# Tuning a minibinder against a Xanthomonadaceae PepSY domain-containing protein

The surface this binder covers is mostly β-sheet. The target, a PepSY domain-containing protein from Xanthomonadaceae, presents strand edges available for backbone pairing, a hydrophobic patch shared between its strands and a helix, and a scattering of acidic and basic side chains. All structures and binding outcomes here come from a computational model, and none has been measured in an experiment.

The target sequence, which may be one domain of the full protein: MQGVPALEIDGARVAARIGLELPVFRRLMDQGRIAVLCERGTGEDEGTWRATFYYGRQRARFLVDRRGRVVDID

The starting binder, 73 residues long: QPAVLIGGQVIINPELRSLDRQSEETSDERIERLVREAQRIPDPRIRRNALRAILREAENEKQYELVRSALEQ

Here is the predicted structure of the unmutated complex.
Amino acid sequence: MQGVPALEIDGARVAARIGLELPVFRRLMDQGRIAVLCERGTGEDEGTWRATFYYGRQRARFLVDRRGRVVDID
Amino acid sequence: QPAVLIGGQVIINPELRSLDRQSEETSDERIERLVREAQRIPDPRIRRNALRAILREAENEKQYELVRSALEQ
């Protein structure tokens, strides 16, 4: 069953948080060199998501709320 | 691919790579659970990417070795 829409996060925003220019970030994403952890909220957090991006020593973490709004977190 | 940059947007398909987030577990329990969940991801590229991310979450040598072992499978 189709149900869960794709999560969308502004690429420039992610790139900035991990200290990369957007074209460099694009290349690294294409090469699979950005590690990504996507976590589904449970219980009272159901319907929310947490996405974390890792490159080098940098990490950028985002919360996506039930309406698809993206909030930077640690 | 499960997390791609298209038109300036990072697109993530949660059905292909999401793991549960739980708040009442120890650090060791969290890493063990994340590894178990990641190992159930069918696509090996997505699975390896998730495990590499979990490796960045490891807080001690035991956790690090657990994730490294899963990456070698």

The binder's second strand pairs with the target at Leu7 and Ile9, and its third strand pairs at target Cys38 and Arg40. Its second helix lies across target Ala35, Leu37 and Tyr54. Each design is made from, and compared with, the best one so far, called the template. Mutations are always in the binder.

## Ser18→Val

Ser18, in the loop leading into the binder's third strand, rests against target Cys38 and Trp49. With valine here, predicted affinity is lower, and serine stays. Valine still reaches Trp49 but trades Cys38 for target Arg40. A branched side chain may sit awkwardly so close to the paired strands.

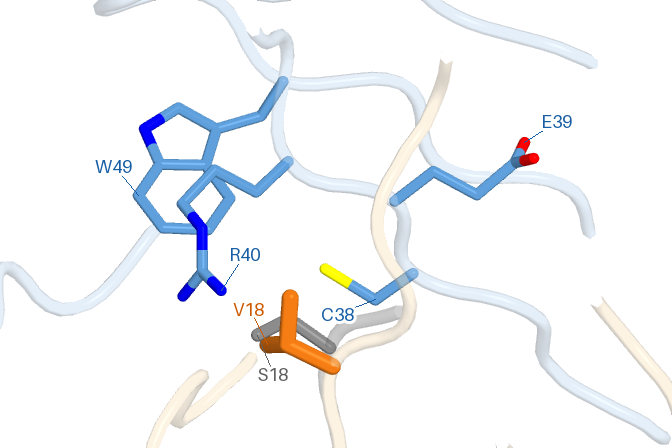
Ser18→Val, with the old side chain in gray, the new one in orange, and target Cys38, Glu39, Arg40 and Trp49 in blue. In every panel, a dashed line is a polar contact in that particular model; the text goes by what most predictions agree on, which may be fewer bonds.

## Arg21→Glu/Arg30→Gln

Arg21, on the third strand, forms a salt bridge with target Asp45 and a hydrogen bond with Thr48, while its backbone bonds to Arg40 and Thr42. Arg30, on the binder's first helix, pairs with target Glu39. The double mutation is predicted to destabilize the complex severely and is dropped.

The model can no longer place the binder reliably. Losing two salt bridges and putting an acid near Asp45 could explain this, but the design cannot separate the two mutations.

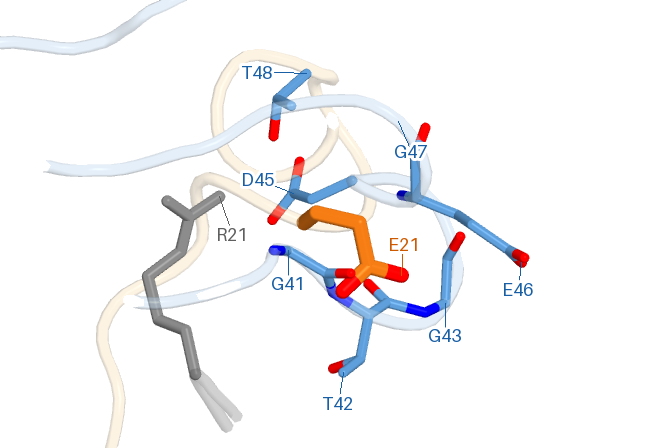
Arg21→Glu overlaid on the template's pose, near target Thr42, Asp45, Glu46 and Thr48.

## Ala53→Trp

Ala53 faces the target from the second helix, touching its Ala35, Leu37 and Tyr54. Tryptophan is predicted to be highly damaging, and no dependable binding arrangement emerges. The helix probably lies too close to the sheet to accommodate an indole ring.

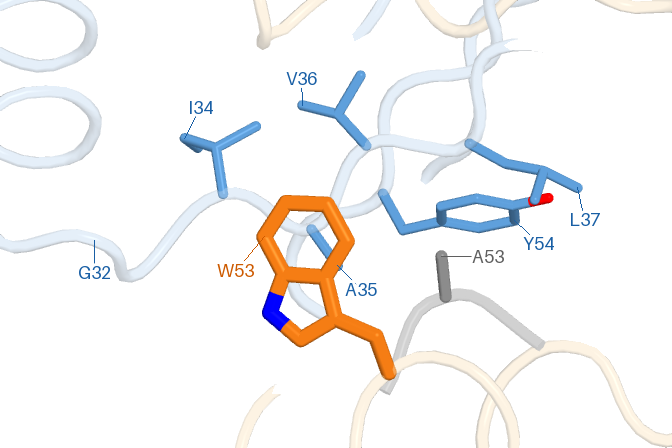
Ala53→Trp overlaid on the template's pose, with target Ala35, Val36, Leu37 and Tyr54.

## Arg21→Gln

This design changes only Arg21, the partner of target Asp45 and Thr48, which also lies against Glu39, Gly41 and Arg50. Predicted affinity is far lower, and the binder's position becomes uncertain.

A neutral replacement is therefore enough to do harm, even with binder Arg30 intact. Glutamine could make the same backbone bonds, so arginine's charge and reach likely matter, despite the nearby positive charge of target Arg50.

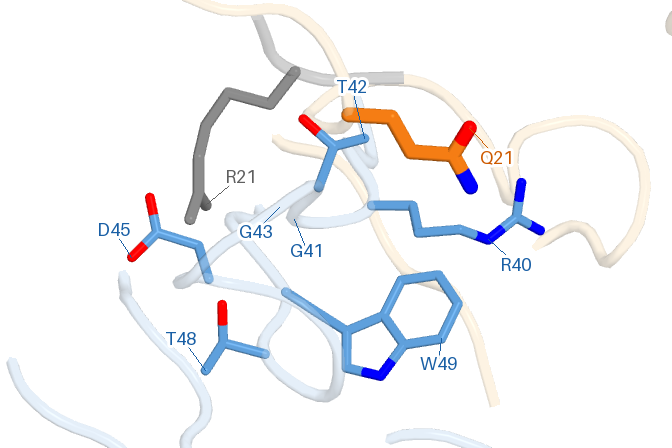
Arg21→Gln overlaid on the template's pose, beside target Arg40, Thr42, Asp45 and Thr48.

## Leu34→His

Leu34, on the first helix, only grazes target Glu39. Histidine is predicted to destabilize the complex greatly, leaving no trustworthy docking geometry. So faint a contact does not explain the result. Leucine may instead support the binder's own core, where a polar ring would fit poorly.

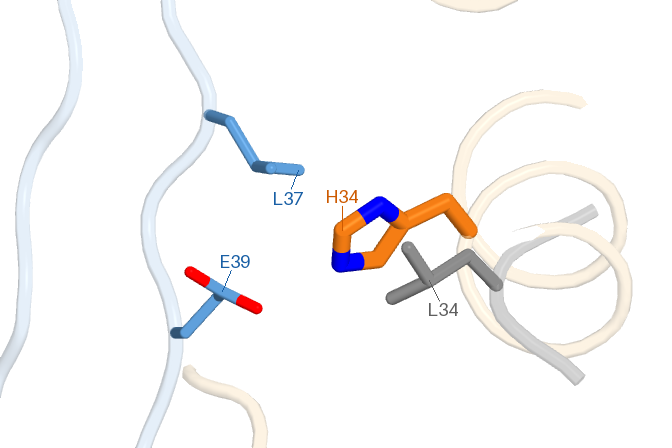
Leu34→His overlaid on the template's pose, near target Leu37 and Glu39.

## Ile54→Trp

Ile54, on the second helix, makes marginal contact with target Leu37. Predicted affinity is much lower with tryptophan, and the model is unsure where the binder sits. There is little direct contact to lose, so the large ring may be disturbing the packing that positions this helix.

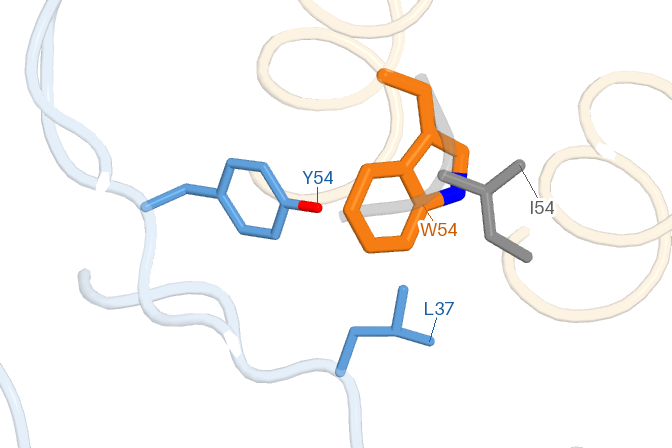
Ile54→Trp with target Leu37 and Tyr54.

## Ala53→Thr

Threonine adds a hydroxyl and a methyl group where Ala53 meets target Ala35, Leu37 and Tyr54. The mutation is predicted to be very damaging, and the binder has no well-defined placement. Even this modest enlargement may crowd the site, although a buried hydroxyl or threonine's weaker preference for helices could also contribute.

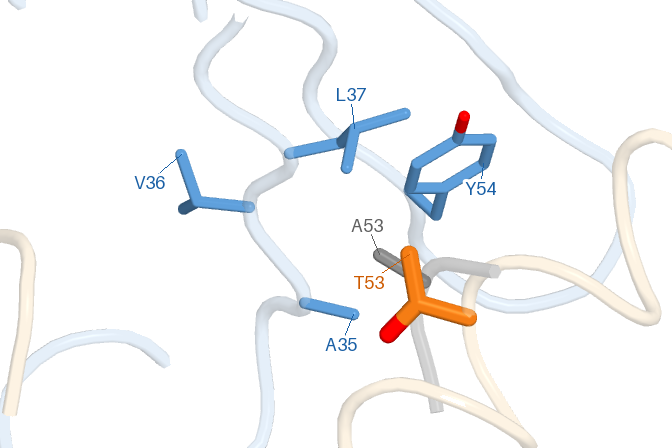
Ala53→Thr facing target Ala35, Val36, Leu37 and Tyr54.

## Ala53→Met

Methionine puts a flexible, nonpolar chain at the same contact with target Ala35, Leu37 and Tyr54. Predicted affinity is again far lower, with no reliable pose, so the starting binder remains the template. Because methionine suits both helices and hydrophobic surfaces, lack of room is the simplest explanation for all three Ala53 replacements.

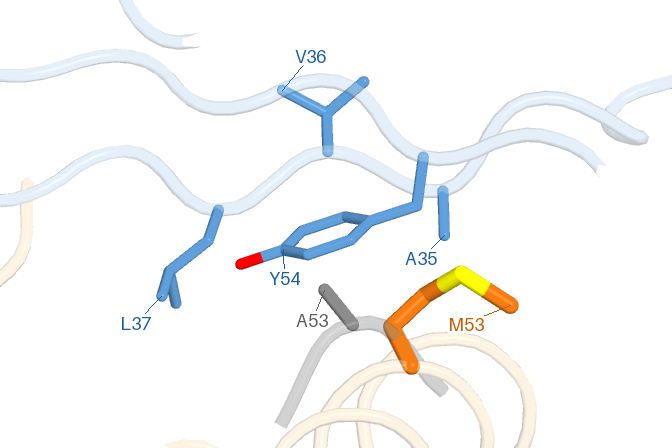
Ala53→Met overlaid on the template's pose, against target Ala35, Val36, Leu37 and Tyr54.

## Arg56→His

Arg56, a turn farther along the second helix, leans on target Tyr54 and hydrogen-bonds to the backbone of Gly56. Histidine is predicted to stabilize the complex, and this design becomes the template.

His56 keeps the Tyr54 contact without the hydrogen bond. A ring may suit Tyr54 better, and a mostly neutral side chain may be more welcome near target Arg57 and Arg59. Contacts also shift elsewhere, with binder Val10 reaching target Met29 and binder Arg21 losing its bond to target Thr48.

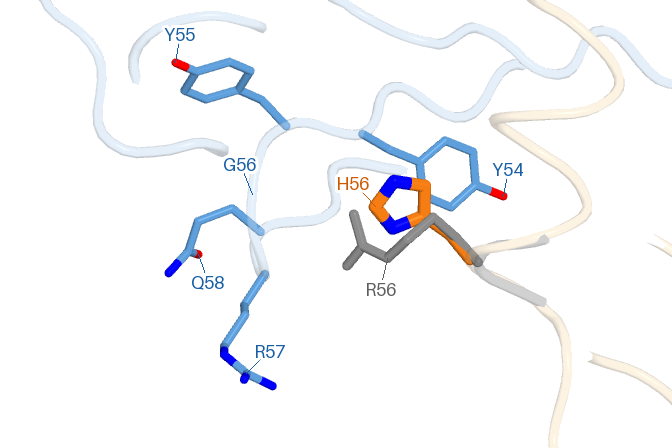
Arg56→His beside target Tyr54, Tyr55, Gly56 and Arg57.

## Ile12→Gln

Ile12, on the second strand, pairs its backbone with target Leu7 and touches Cys38. Glutamine gives lower predicted affinity and is not kept.

The binder shifts, and Gln12 has no lasting target contact. Binder Leu5 takes over the backbone bond to Leu7 while leaving target Phe25 and Arg26. A hydrophobic side chain at position 12 probably helps hold the strands in alignment.

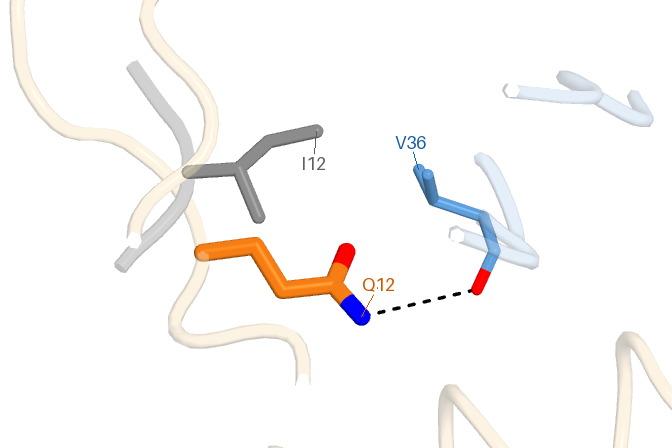
Ile12→Gln near target Val36, with the template overlaid on the new pose.

## Gln9→Lys

Gln9, also on the second strand, brushes the target from Glu8 to Gly11. Lysine is predicted to be tolerated, with no clear gain, so the template is unchanged. It touches the same stretch just as lightly and forms no salt bridge with target Glu8 or Asp10, perhaps because it stays largely in solvent.

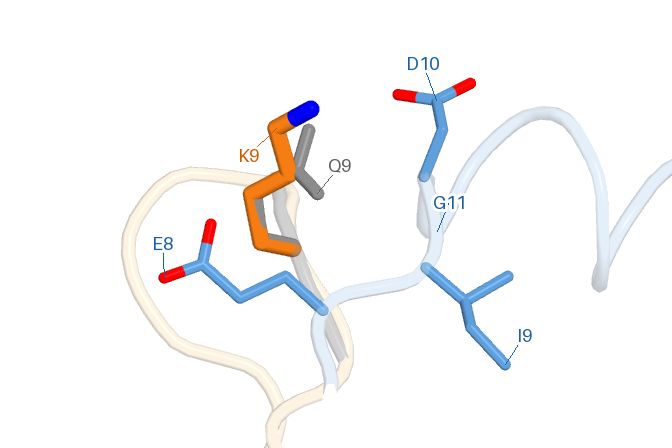
Gln9→Lys alongside target Glu8, Ile9, Asp10 and Gly11.

## Asn49→Gly

Asn49, on the second helix, hydrogen-bonds to the backbone of target Ile34 and Val36 and contacts Ala35. Glycine is predicted to destabilize the complex sharply, so asparagine stays.

Gly49 maintains none of these contacts, and binder Val10 and Pro14 lose touch with target Met29 and Leu7, respectively. The amide likely fastens the helix to the target's backbone, and glycine may also loosen the helix itself.

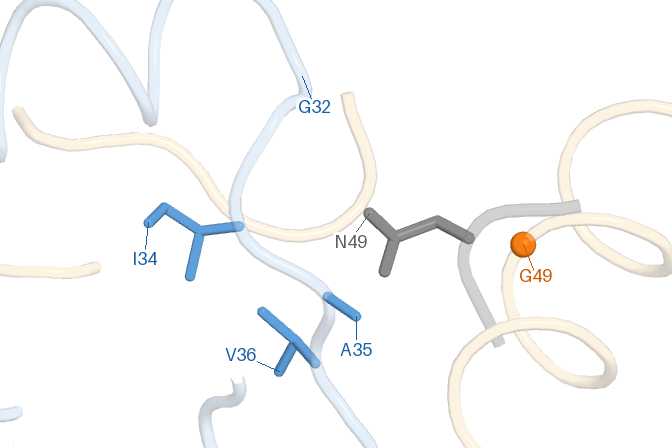
Asn49→Gly with target Gly32, Ile34, Ala35 and Val36.

## Pro14→Leu

Pro14, in the loop after the second strand, nestles against target Val4, Leu7 and Trp49. Predicted affinity is lower with leucine, and proline is retained.

Leu14 gains a backbone bond to target Pro5 and touches Ala6, Leu7 and Trp49, but binder Arg17 loses its packing against target Val36 and Cys38. Proline's rigidity may organize the whole loop in a way that extra local contacts cannot replace.

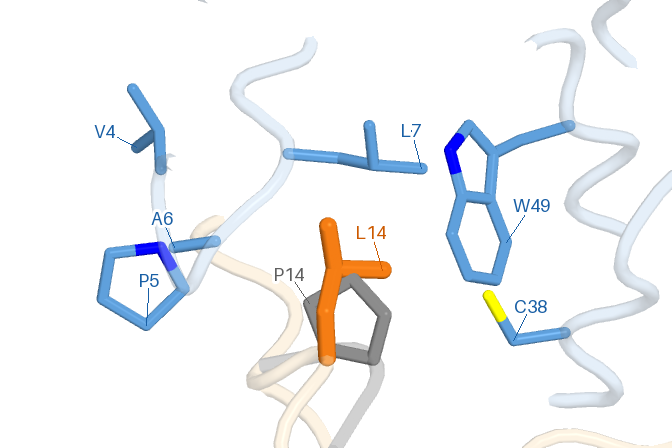
Pro14→Leu among target Val4, Pro5, Ala6, Leu7 and Trp49.

## Leu19→Phe

Leu19, on the third strand, makes backbone bonds with target Cys38 and Arg40 and lies against Leu37. Phenylalanine is predicted to be severely damaging and is discarded. The model finds no convincing bound arrangement, possibly because the wider, stiffer ring cannot fit while the strands stay paired.

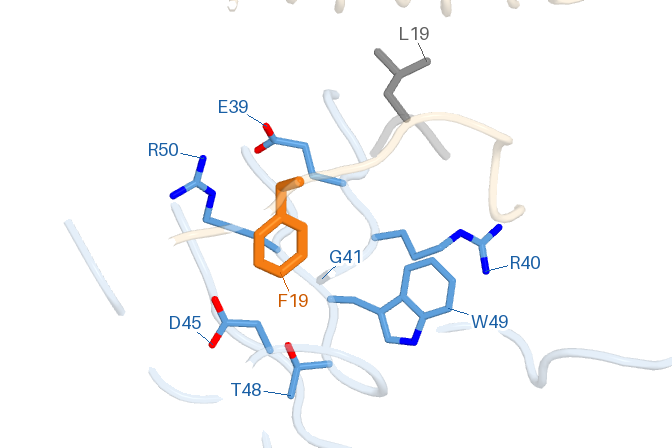
Leu19→Phe overlaid on the template's pose, near target Glu39, Arg40, Trp49 and Arg50.

## Ile12→Val

Valine trims one carbon from Ile12, which bonds to the backbone of target Leu7 and contacts Cys38. The result is lower predicted affinity, so isoleucine stays.

Val12 preserves both interactions and adds target Phe53, but binder Arg17 and Ser18 lose contact with Cys38. Taken with the glutamine design, this suggests that the site needs isoleucine's size and shape as well as its hydrophobicity.

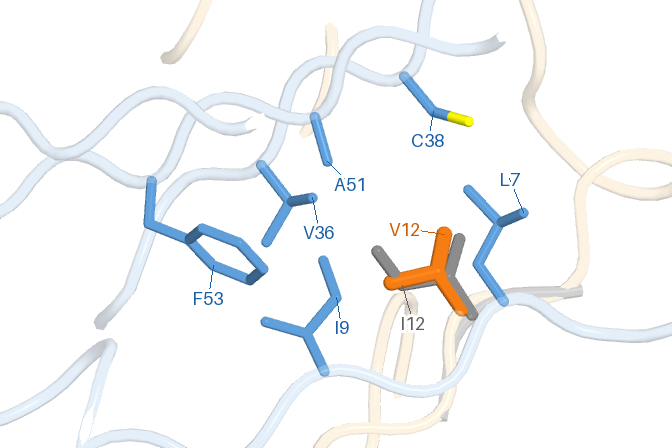
Ile12→Val with target Leu7, Ile9, Cys38 and Phe53.

## His56→Tyr

The template's His56 rests against target Tyr54. Tyrosine is predicted to be advantageous and is carried forward.

Tyr56 keeps that contact and restores the hydrogen bond to the target Gly56 backbone that arginine makes in the starting binder. It plausibly combines the useful features of both predecessors, offering an uncharged ring and a donor with enough reach. Binder Arg52 also gains a bond to the backbone of target Gly32.

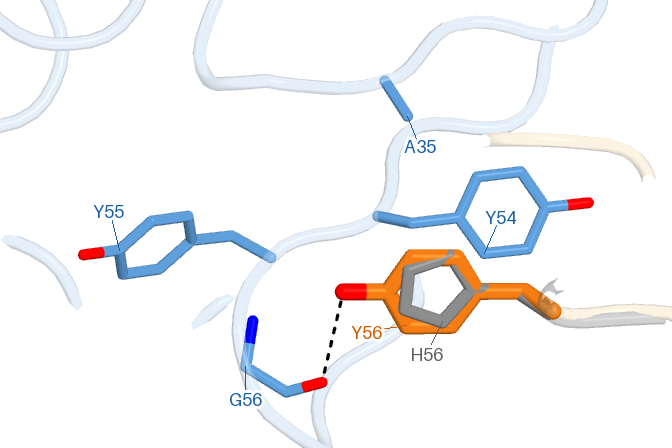
His56→Tyr beside target Ala35, Tyr54, Tyr55 and Gly56.

## Gln9→Phe

Phenylalanine places an aromatic ring where Gln9 skims target Glu8 through Gly11. Predicted affinity is essentially unchanged, and the template keeps glutamine. The ring makes fuller contact with target Glu8, Ile9 and Asp10, but covering this largely acidic stretch with a nonpolar group probably earns little.

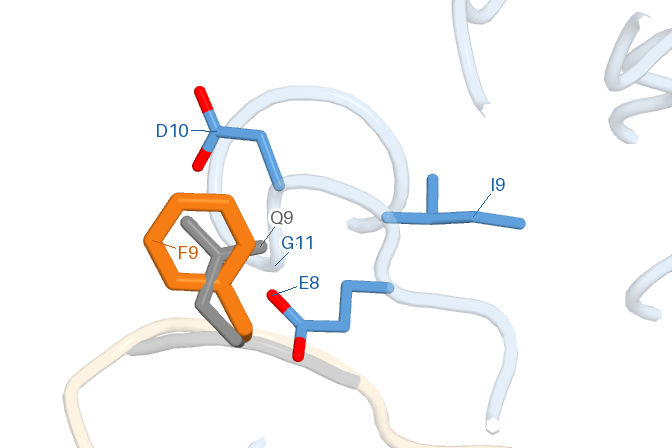
Gln9→Phe alongside target Glu8, Ile9, Asp10 and Gly11.

## Arg17→Met/Ser23→Arg

These positions lie in the loops on either side of the third strand. Arg17 touches target Val36 and hydrogen-bonds to its backbone, while Ser23 has no persistent target contact. Predicted affinity is higher with the pair, and both mutations enter the template.

Met17 gives up the hydrogen bond and lies against target Val36 and Cys38, while Arg23 forms salt bridges with target Glu44 and Asp45. Nonpolar packing, charge pairing or both could account for the gain, as neither mutation is tested alone. Meanwhile, binder Asn49 keeps only its bond to Val36, and binder Arg52 takes over contact with target Ala35.

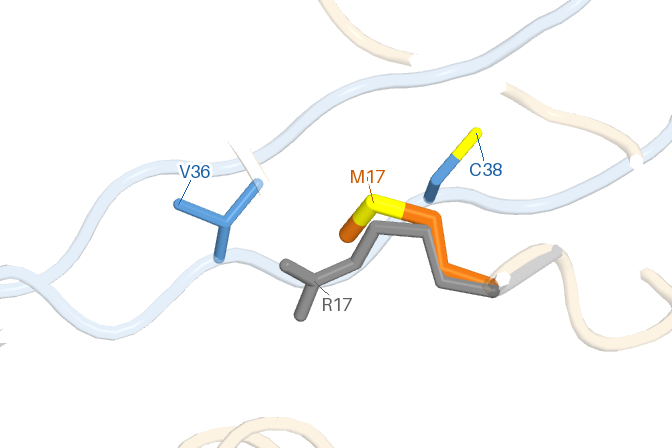
Arg17→Met with target Val36 and Cys38.

## What this target wants from a binder

The best design carries Arg17→Met/Ser23→Arg/Arg56→Tyr. Its predicted affinity is far higher than that of the starting binder, and its interface is modelled with confidence.

Its sequence: QPAVLIGGQVIINPELMSLDRQREETSDERIERLVREAQRIPDPRIRRNALRAILYEAENEKQYELVRSALEQ

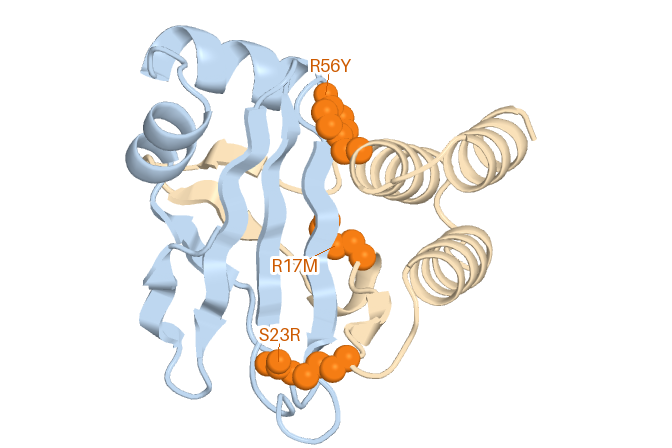
The final complex, with the target in pale blue, the binder in pale orange, and the side chains that differ from the start as orange spheres.

The predictions favor backbone pairing along two target strands, supported by closely fitted side chains. Binder Val10 and Ile12 pair with target Ile9 and Leu7, while binder Leu19 and Arg21 pair with target Cys38 and Arg40. Isoleucine at 12 and leucine at 19 are preferred over the alternatives tried, as are Pro14 and Ser18 in the connecting loop.

On the binder's second helix, they favor a tiny side chain at 53, asparagine at 49 to bond with the target's backbone, and tyrosine at 56 to supply both a ring and a hydrogen bond. Arginine at 21 suits the target's acidic loop. Another arginine at 23 is favored in combination with nonpolar methionine at 17. Binder Arg30 and Glu57 make further salt bridges, although their individual value is untested.

The predictions argue against enlarging binder positions 19, 53 or 54, removing the charge at 21 or the side chain at 49, and making 12 or 34 polar. Position 9 accepts lysine or phenylalanine without benefit. Light contact alone does not make a position safe to change, since Leu34 and Ile54 hardly meet the target, yet the replacement tried at each is predicted to be very damaging.